Biochemist: A phenylalanine stands out among the helices at this site on the target, a metallopeptidase family protein from Tissierellia.

The target is: MRNFPDIDRVQEMLDEIAMGLPKEFFDGLNNGIVLIEEEKFHPETMMNLSKLNIMGEYVREITGNSIRIYYGSFKRLYEGSPEAYIKLRLEDTLLHEFRHHLEHRAGVNDLILEDKRNMERYRERWER

The starting minibinder is: MKAKELVKKIRESLSELAQLADSISGSDWEVKDKEVPIEDFDFFPDGSKIEILILSLFIEVSDNEDDEEKLEEIAKKVEKYKKKLKKYLKKQ

This is the structural model for those sequences.
């Protein structure tokens, strides 16, 4: 007997969690939240001693920004856990990755604002 | 039952705060009307962006979902931030 929700059920949990977040958090997350069936391990732990799972990651690519959640990693770590507990751990992971997204977005906005301030200061000086 | 109700109420309040913050986000703030530095809000720790503060509060709720005392502290912070932000918006 499998004692872990299937990937469709985990997708439902992620959707429920995402619906509880302010919609403004998703601005600039153009590739959204992606549930990946495979597990992922830290590269440094692939050398036979102990494998530390990667549960999620914030990915910036030329094609867009996304949050990846690794179903296989959750299944490995939380098999046998109640669904309520699994959902809490999914939420913890998702919110952590959203922090990376918001920090990246804040850094981009700061650069845009600085460029606008510099142009305004330049214009004021030039017009006199 | 209390903790679950508090979590729900706090998340609703945080969503309202996010809507208020969207109307004064850093880029909108300086582009729309007048430059109003976030530092003028002494309720924002260390010049943190409002949206990052809101997410940090979502994380605190998630981390303390069974702790009624901590949840009540978070609820008070959220209401304090909402009041200050609404007051700021009236000045504009």
């Amino acid at each position: 007997m499998r004692n872990f929700p299937d990937i469709d059920r985990v997708q439902e949990m992620l959707d429920e969690i995402a619906m509880g977040l302010p919609k403004e958090f998703f601005d600039g997350l153009n590739n959204g939240i992606v549930l990946i069936e495979e597990e992922k391990f830290h590269p440094e732990t692939m050398m036979n001693l102990s494998k530390l799972n990667i549960m999620g990651e914030y990915v910036r690519e030329i094609t867009g920004n996304s949050i990846r959640i690794y179903y296989g990693s959750f299944k490995r770590l939380y098999e046998g856990s109640p669904e309520a507990y699994i959902k809490l751990r999914l939420e913890d992971t998702l919110l952590h990755e959203f922090r990376h997204h918001l920090e990246h977005r804040a850094g981009v906005n700061d650069l845009i604002l600085e460029d606008k301030r510099n142009m305004e200061r330049y214009r004021e000086r030039w017009e006199r | 039952m209390k903790a679950k109700e508090l979590v729900k109420k706090i998340r609703e309040s945080l969503s309202e705060l996010a809507q208020l913050a969207d109307s004064i986000s850093g880029s909108d703030w300086e582009v729309k009307d007048k430059e109003v530095p976030i530092e003028d809000f002494d309720f924002f720790p260390d010049g943190s962006k409002i949206e990052i503060l809101i997410l940090s509060l979502f994380i605190e709720v998630s981390d303390n979902e069974d702790d009624e005392e901590k949840l009540e502290e978070i609820a008070k912070k959220v209401e304090k931030y909402k009041k200050k932000l609404k007051k700021y918006l009236k000045k504009q």

How do they meet?

Structural biologist: The binder's second helix lies across that phenylalanine, F25, and the target's L95 and L102, while its first helix reaches target P22. All structures and binding changes here are computed, not measured. Substitutions are always in the binder, and the partners I name belong to the target.

Biochemist: Describe the change in predicted affinity from S15H, in the first helix.

Structural biologist: The serine only grazes G20 and P22. Predicted affinity rises. In a shifted pose, histidine hydrogen-bonds to the G20 backbone and rests against L21 and P22, probably bridging a gap that serine cannot. This becomes the baseline.

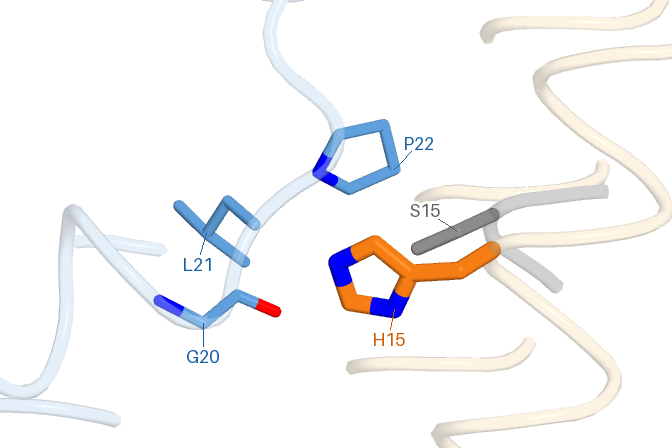
S15H beside G20, L21 and P22, with the old side chain gray, the new one orange and target residues blue. Here and below, any dashes link polar atoms that lie close in one sampled model; only those that persist from model to model count as bonds in the text.

Biochemist: Does K32V/F58L improve or worsen binding?

Structural biologist: Loop residue K32 has no lasting partner; F58, in the second helix, covers L21, P22 and F25. Predicted binding worsens sharply, with no reliable placement of the binder. Losing the aromatic ring is the likelier cause, though it isn't isolated.

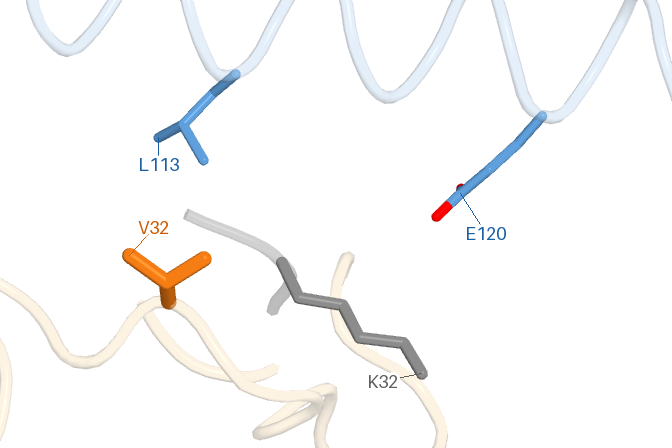
K32V with target L113 and E120.

Biochemist: Would you expect E30I/V31T/E51V/L55M to loosen the hold?

Structural biologist: Loop residues E30 and V31 brush L113. In the second helix, E51 pairs with R105, and L55 nestles among F25, L95, F98, R99 and L102. Yes, the predicted hold loosens. The docking is uncertain, so contacts cannot explain why.

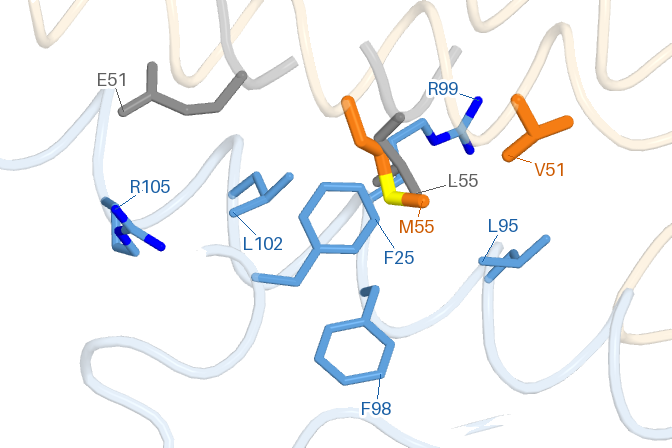
L55M/E51V with target F25, L95, L102 and R105.

Biochemist: How would R11Y/D22N/L55V/F58N change the interaction?

Structural biologist: In the first helix, R11 forms a salt bridge with E91, and D22 touches E24, uncomfortably near its negative charge and D27's. L55 and F58 cover the hydrophobic patch. The modelled interaction weakens greatly, leaving no dependable pose. Polar asparagine plausibly suits that patch poorly.

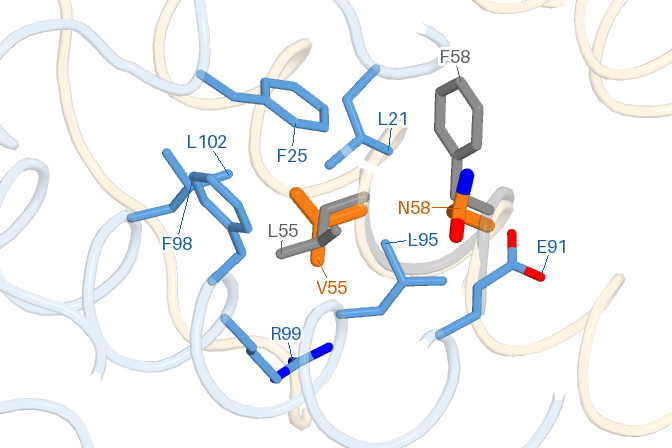
F58N/L55V with target L21, F25, L95 and L102.

Biochemist: What happens to affinity with R11L/A18E/E30D/I54V?

Structural biologist: R11 pairs with E91 and E30 skims L113, while A18, in the first helix, meets P22, and I54, in the second, meets F25. Predicted affinity holds about steady, in a different pose. E18 bridges to R99, L11 grazes I112, and D30 and V54 lack stable partners. Gains may offset losses; the baseline stays.

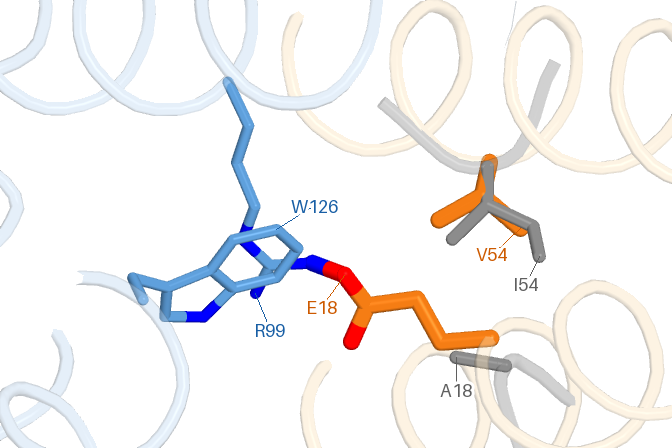
A18E/I54V with target R99 and W126.

Biochemist: Is W29E/D46T better or worse for binding?

Structural biologist: Neither W29, in the first helix, nor loop residue D46 touches the target consistently. Predicted binding is better. The replacements make no steady contact either, but binder D28 gains a salt bridge with K116, and binder V31 settles against I112 and L113. The effect seems indirect. Both substitutions join the baseline.

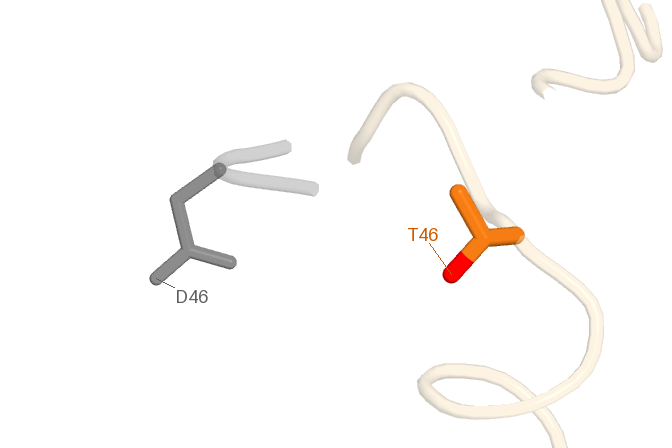
D46T, with no target residue close enough to draw.

Biochemist: Might D33N/E35R/F58L/I59F loosen the grip?

Structural biologist: In the loop, D33 hydrogen-bonds to N109 and E35 pairs with R117. F58 covers L21, P22 and F25, and its neighbor I59 meets L95. Yes, the predicted grip is far looser, with no trustworthy arrangement. F58L is again a suspect, as is putting a positive charge opposite R117.

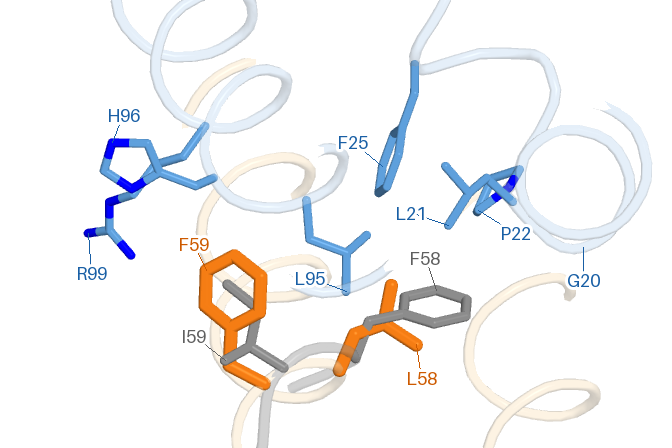
F58L/I59F with target L21, P22, F25 and L95.

Biochemist: How would A18Y/V31Y affect the interaction?

Structural biologist: A18 sits against P22, and V31 against I112, L113 and K116. The computed interaction weakens. The pose shifts: Y18 lies on R99, Y31 finds no steady partner, and binder D22, D28 and D33 lose contacts. The rings may be too bulky for the previous arrangement.

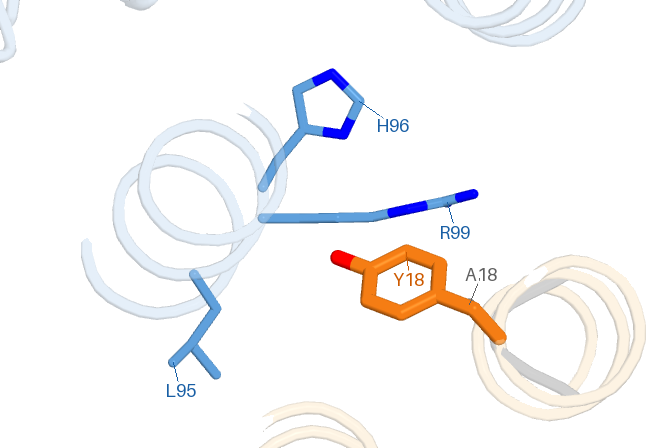
A18Y with target L95, H96 and R99.

Biochemist: Describe the affinity change from K32R/I52Q.

Structural biologist: K32 grazes D27; I52, in the second helix, leans on L102 and E103. Predicted affinity falls. In a shifted pose, R32 pairs with D27 but nears positive R105, and Q52 only brushes L102 and A106. Binder F58 and I59 gain contacts, while binder D28 and V31 lose theirs. Glutamine probably covers L102 less well.

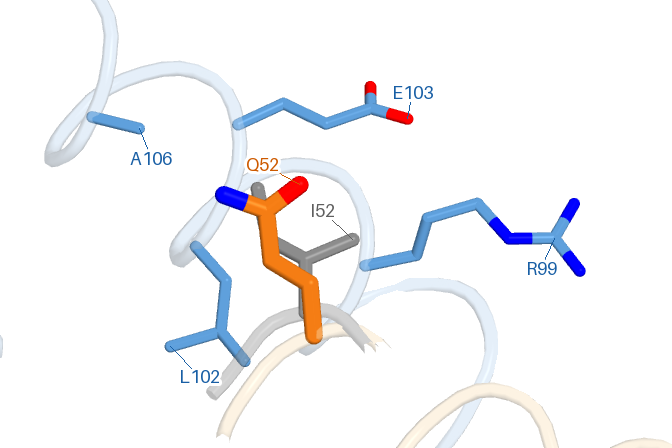
I52Q with target L102, E103 and A106.

Biochemist: Does I52R/S62N help or hurt?

Structural biologist: I52 contacts L102 and E103; S62, further along that helix, skims L88, E91 and D92. It hurts predicted binding. R52 keeps only L102, N62 makes glancing contacts, binder E51 approaches negative D27, and binder D28 and V31 again disengage. Both results suggest position 52 prefers a nonpolar side chain, though neither isolates it.

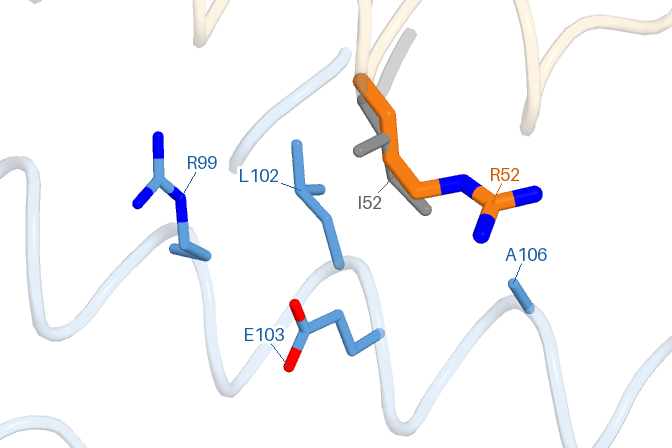
I52R with target R99, L102 and E103.

Biochemist: Would E35D/E51R loosen the hold?

Structural biologist: These glutamates form salt bridges with R117 and R105, respectively. Yes, the modelled hold loosens. The binder docks differently, with D35 unpartnered and R51 reaching D92 and L95. Shortening one charged side chain and reversing the other's charge plausibly undoes both pairings.

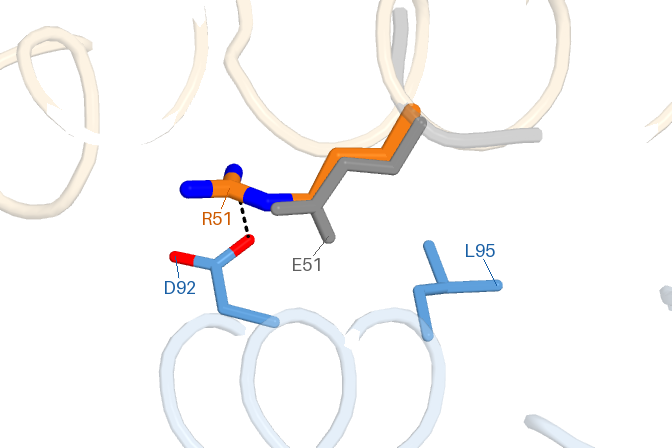
E51R with target D92 and L95.

Biochemist: What would D22E/F58G do to the interaction?

Structural biologist: D22 lies against E24, and F58 on L21, P22 and F25. The predicted interaction is much weaker, and no pose is convincing. Glutamate keeps the unfavorable charge, while glycine removes the ring and tends to destabilize helices.

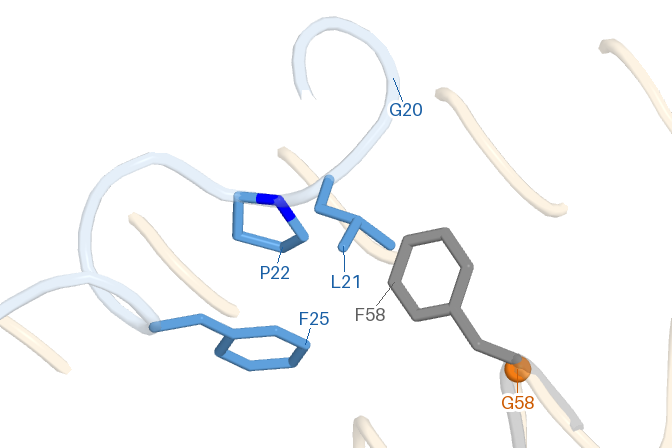
F58G with target G20, L21, P22 and F25.

Biochemist: How does affinity respond to A18M/E30V/V31L/K49R?

Structural biologist: A18 meets P22, E30 now pairs with K116, V31 touches I112, L113 and K116, and K49, in the second helix, pairs with D110. Predicted affinity drops steeply. Without a reliable pose, I can't assign the cause.

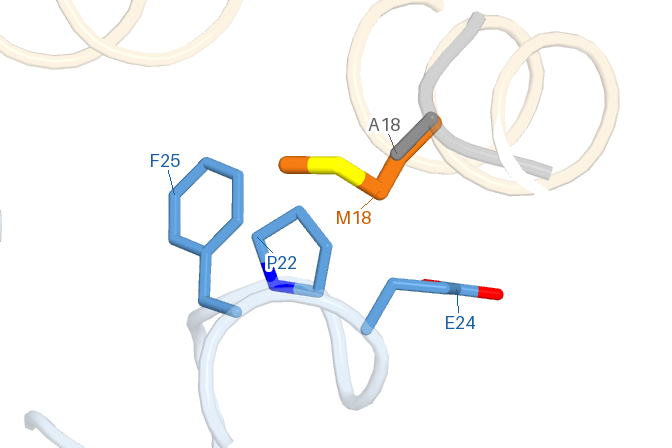
A18M with target P22, E24 and F25.

Biochemist: Does H15S/D33G improve or worsen binding?

Structural biologist: H15 hydrogen-bonds to the G20 backbone and contacts L21 and P22; D33 hydrogen-bonds to N109. Predicted binding worsens. Serine merely grazes P22, glycine has no steady contact, and binder D28 and V31 lose their partners. That fits histidine's earlier benefit, although D33G may contribute.

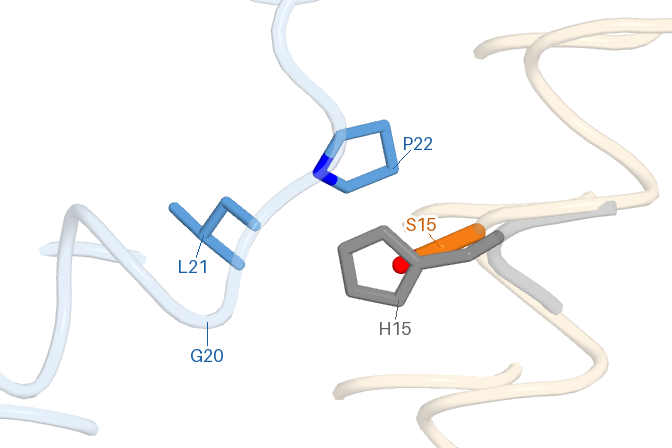
H15S with target G20, L21 and P22.

Biochemist: Would you expect L55V/S62V to loosen the hold?

Structural biologist: L55 sits among F25, L95, F98, R99 and L102, while S62 skims L88, E91 and D92. No, the predicted hold tightens greatly. V55 keeps all those partners but F98, and V62 rests firmly on its three. Binder F58 gains L95, and binder I59 gains H96. Perhaps the helix seats more snugly, though neither valine can be credited alone. The earlier loss with L55V may therefore reflect its accompanying substitutions. This is the new baseline.

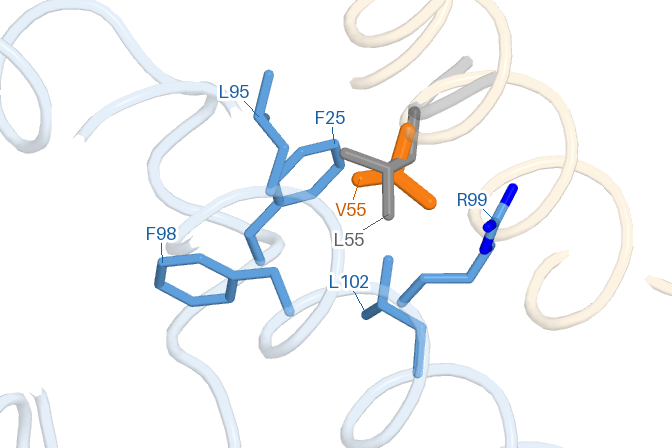
L55V with target F25, L95, F98, R99 and L102.

Biochemist: How would A18F/I54F change the interaction?

Structural biologist: A18 touches P22, and I54 touches F25. The computed interaction weakens markedly. Both rings reach P22, and F54 retains F25, as binder E51 also meets it. But the pose shifts, and binder D22, D28 and V31 lose contacts. Crowding around P22 is a plausible reason.

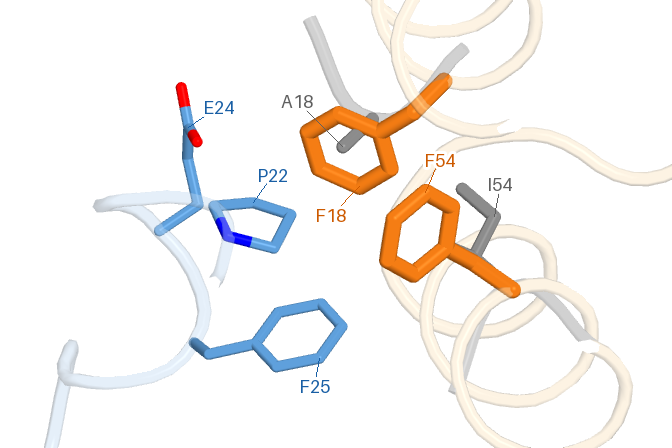
A18F/I54F with target P22, E24 and F25.

Biochemist: Describe the affinity change from D22S/S48I/E51L/E65I.

Structural biologist: D22 abuts negative E24. S48, in the second helix, touches A106 and hydrogen-bonds to N109; E51 pairs with R105; loop residue E65 meets L88. Predicted affinity rises. S22 only brushes E24, I48 lies on R105 and A106, L51 covers E24, F25 and L102, and I65 keeps L88. Less repulsion and broader nonpolar contact probably outweigh the lost polar bonds and the contacts that binder D28 and V31 give up. All four are kept.

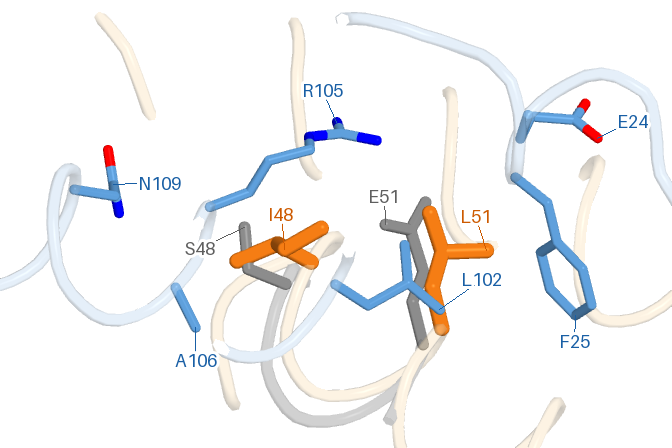
E51L/S48I with target E24, F25, L102, R105 and A106.

Biochemist: Which design is best overall?

Structural biologist: That last variant, with a confidently modelled interface and far better predicted binding than the start.

Its sequence is: MKAKELVKKIRESLHELAQLASSISGSDEEVKDKEVPIEDFDFFPTGIKILILIVSLFIEVVDNIDDEEKLEEIAKKVEKYKKKLKKYLKKQ

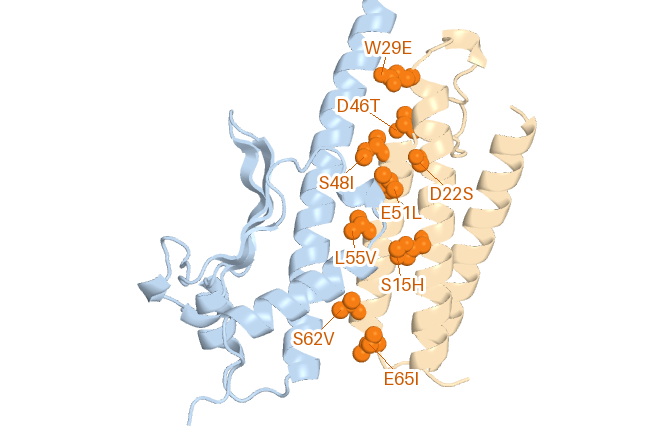
The final complex, with the target pale blue, the binder pale orange and side chains that differ from the start as orange spheres.

Biochemist: So what does this target want?

Structural biologist: The predictions favor a helix with a continuous nonpolar face. Binder F58 covers L21, P22, F25 and L95, and every variant replacing it fares far worse, though always with other substitutions. Around it, aliphatic side chains suit binder positions 48, 51, 52, 54, 59 and 65, with compact valines at 55 and 62. At the edges, the predictions favor binder H15 reaching the G20 backbone, a small residue at 18 and a neutral one at 22, while binder R11 and K49 keep salt bridges to E91 and D110. They argue against polar replacements at 52, aromatic bulk at 18, 31 or 54, and giving up the ring at 58.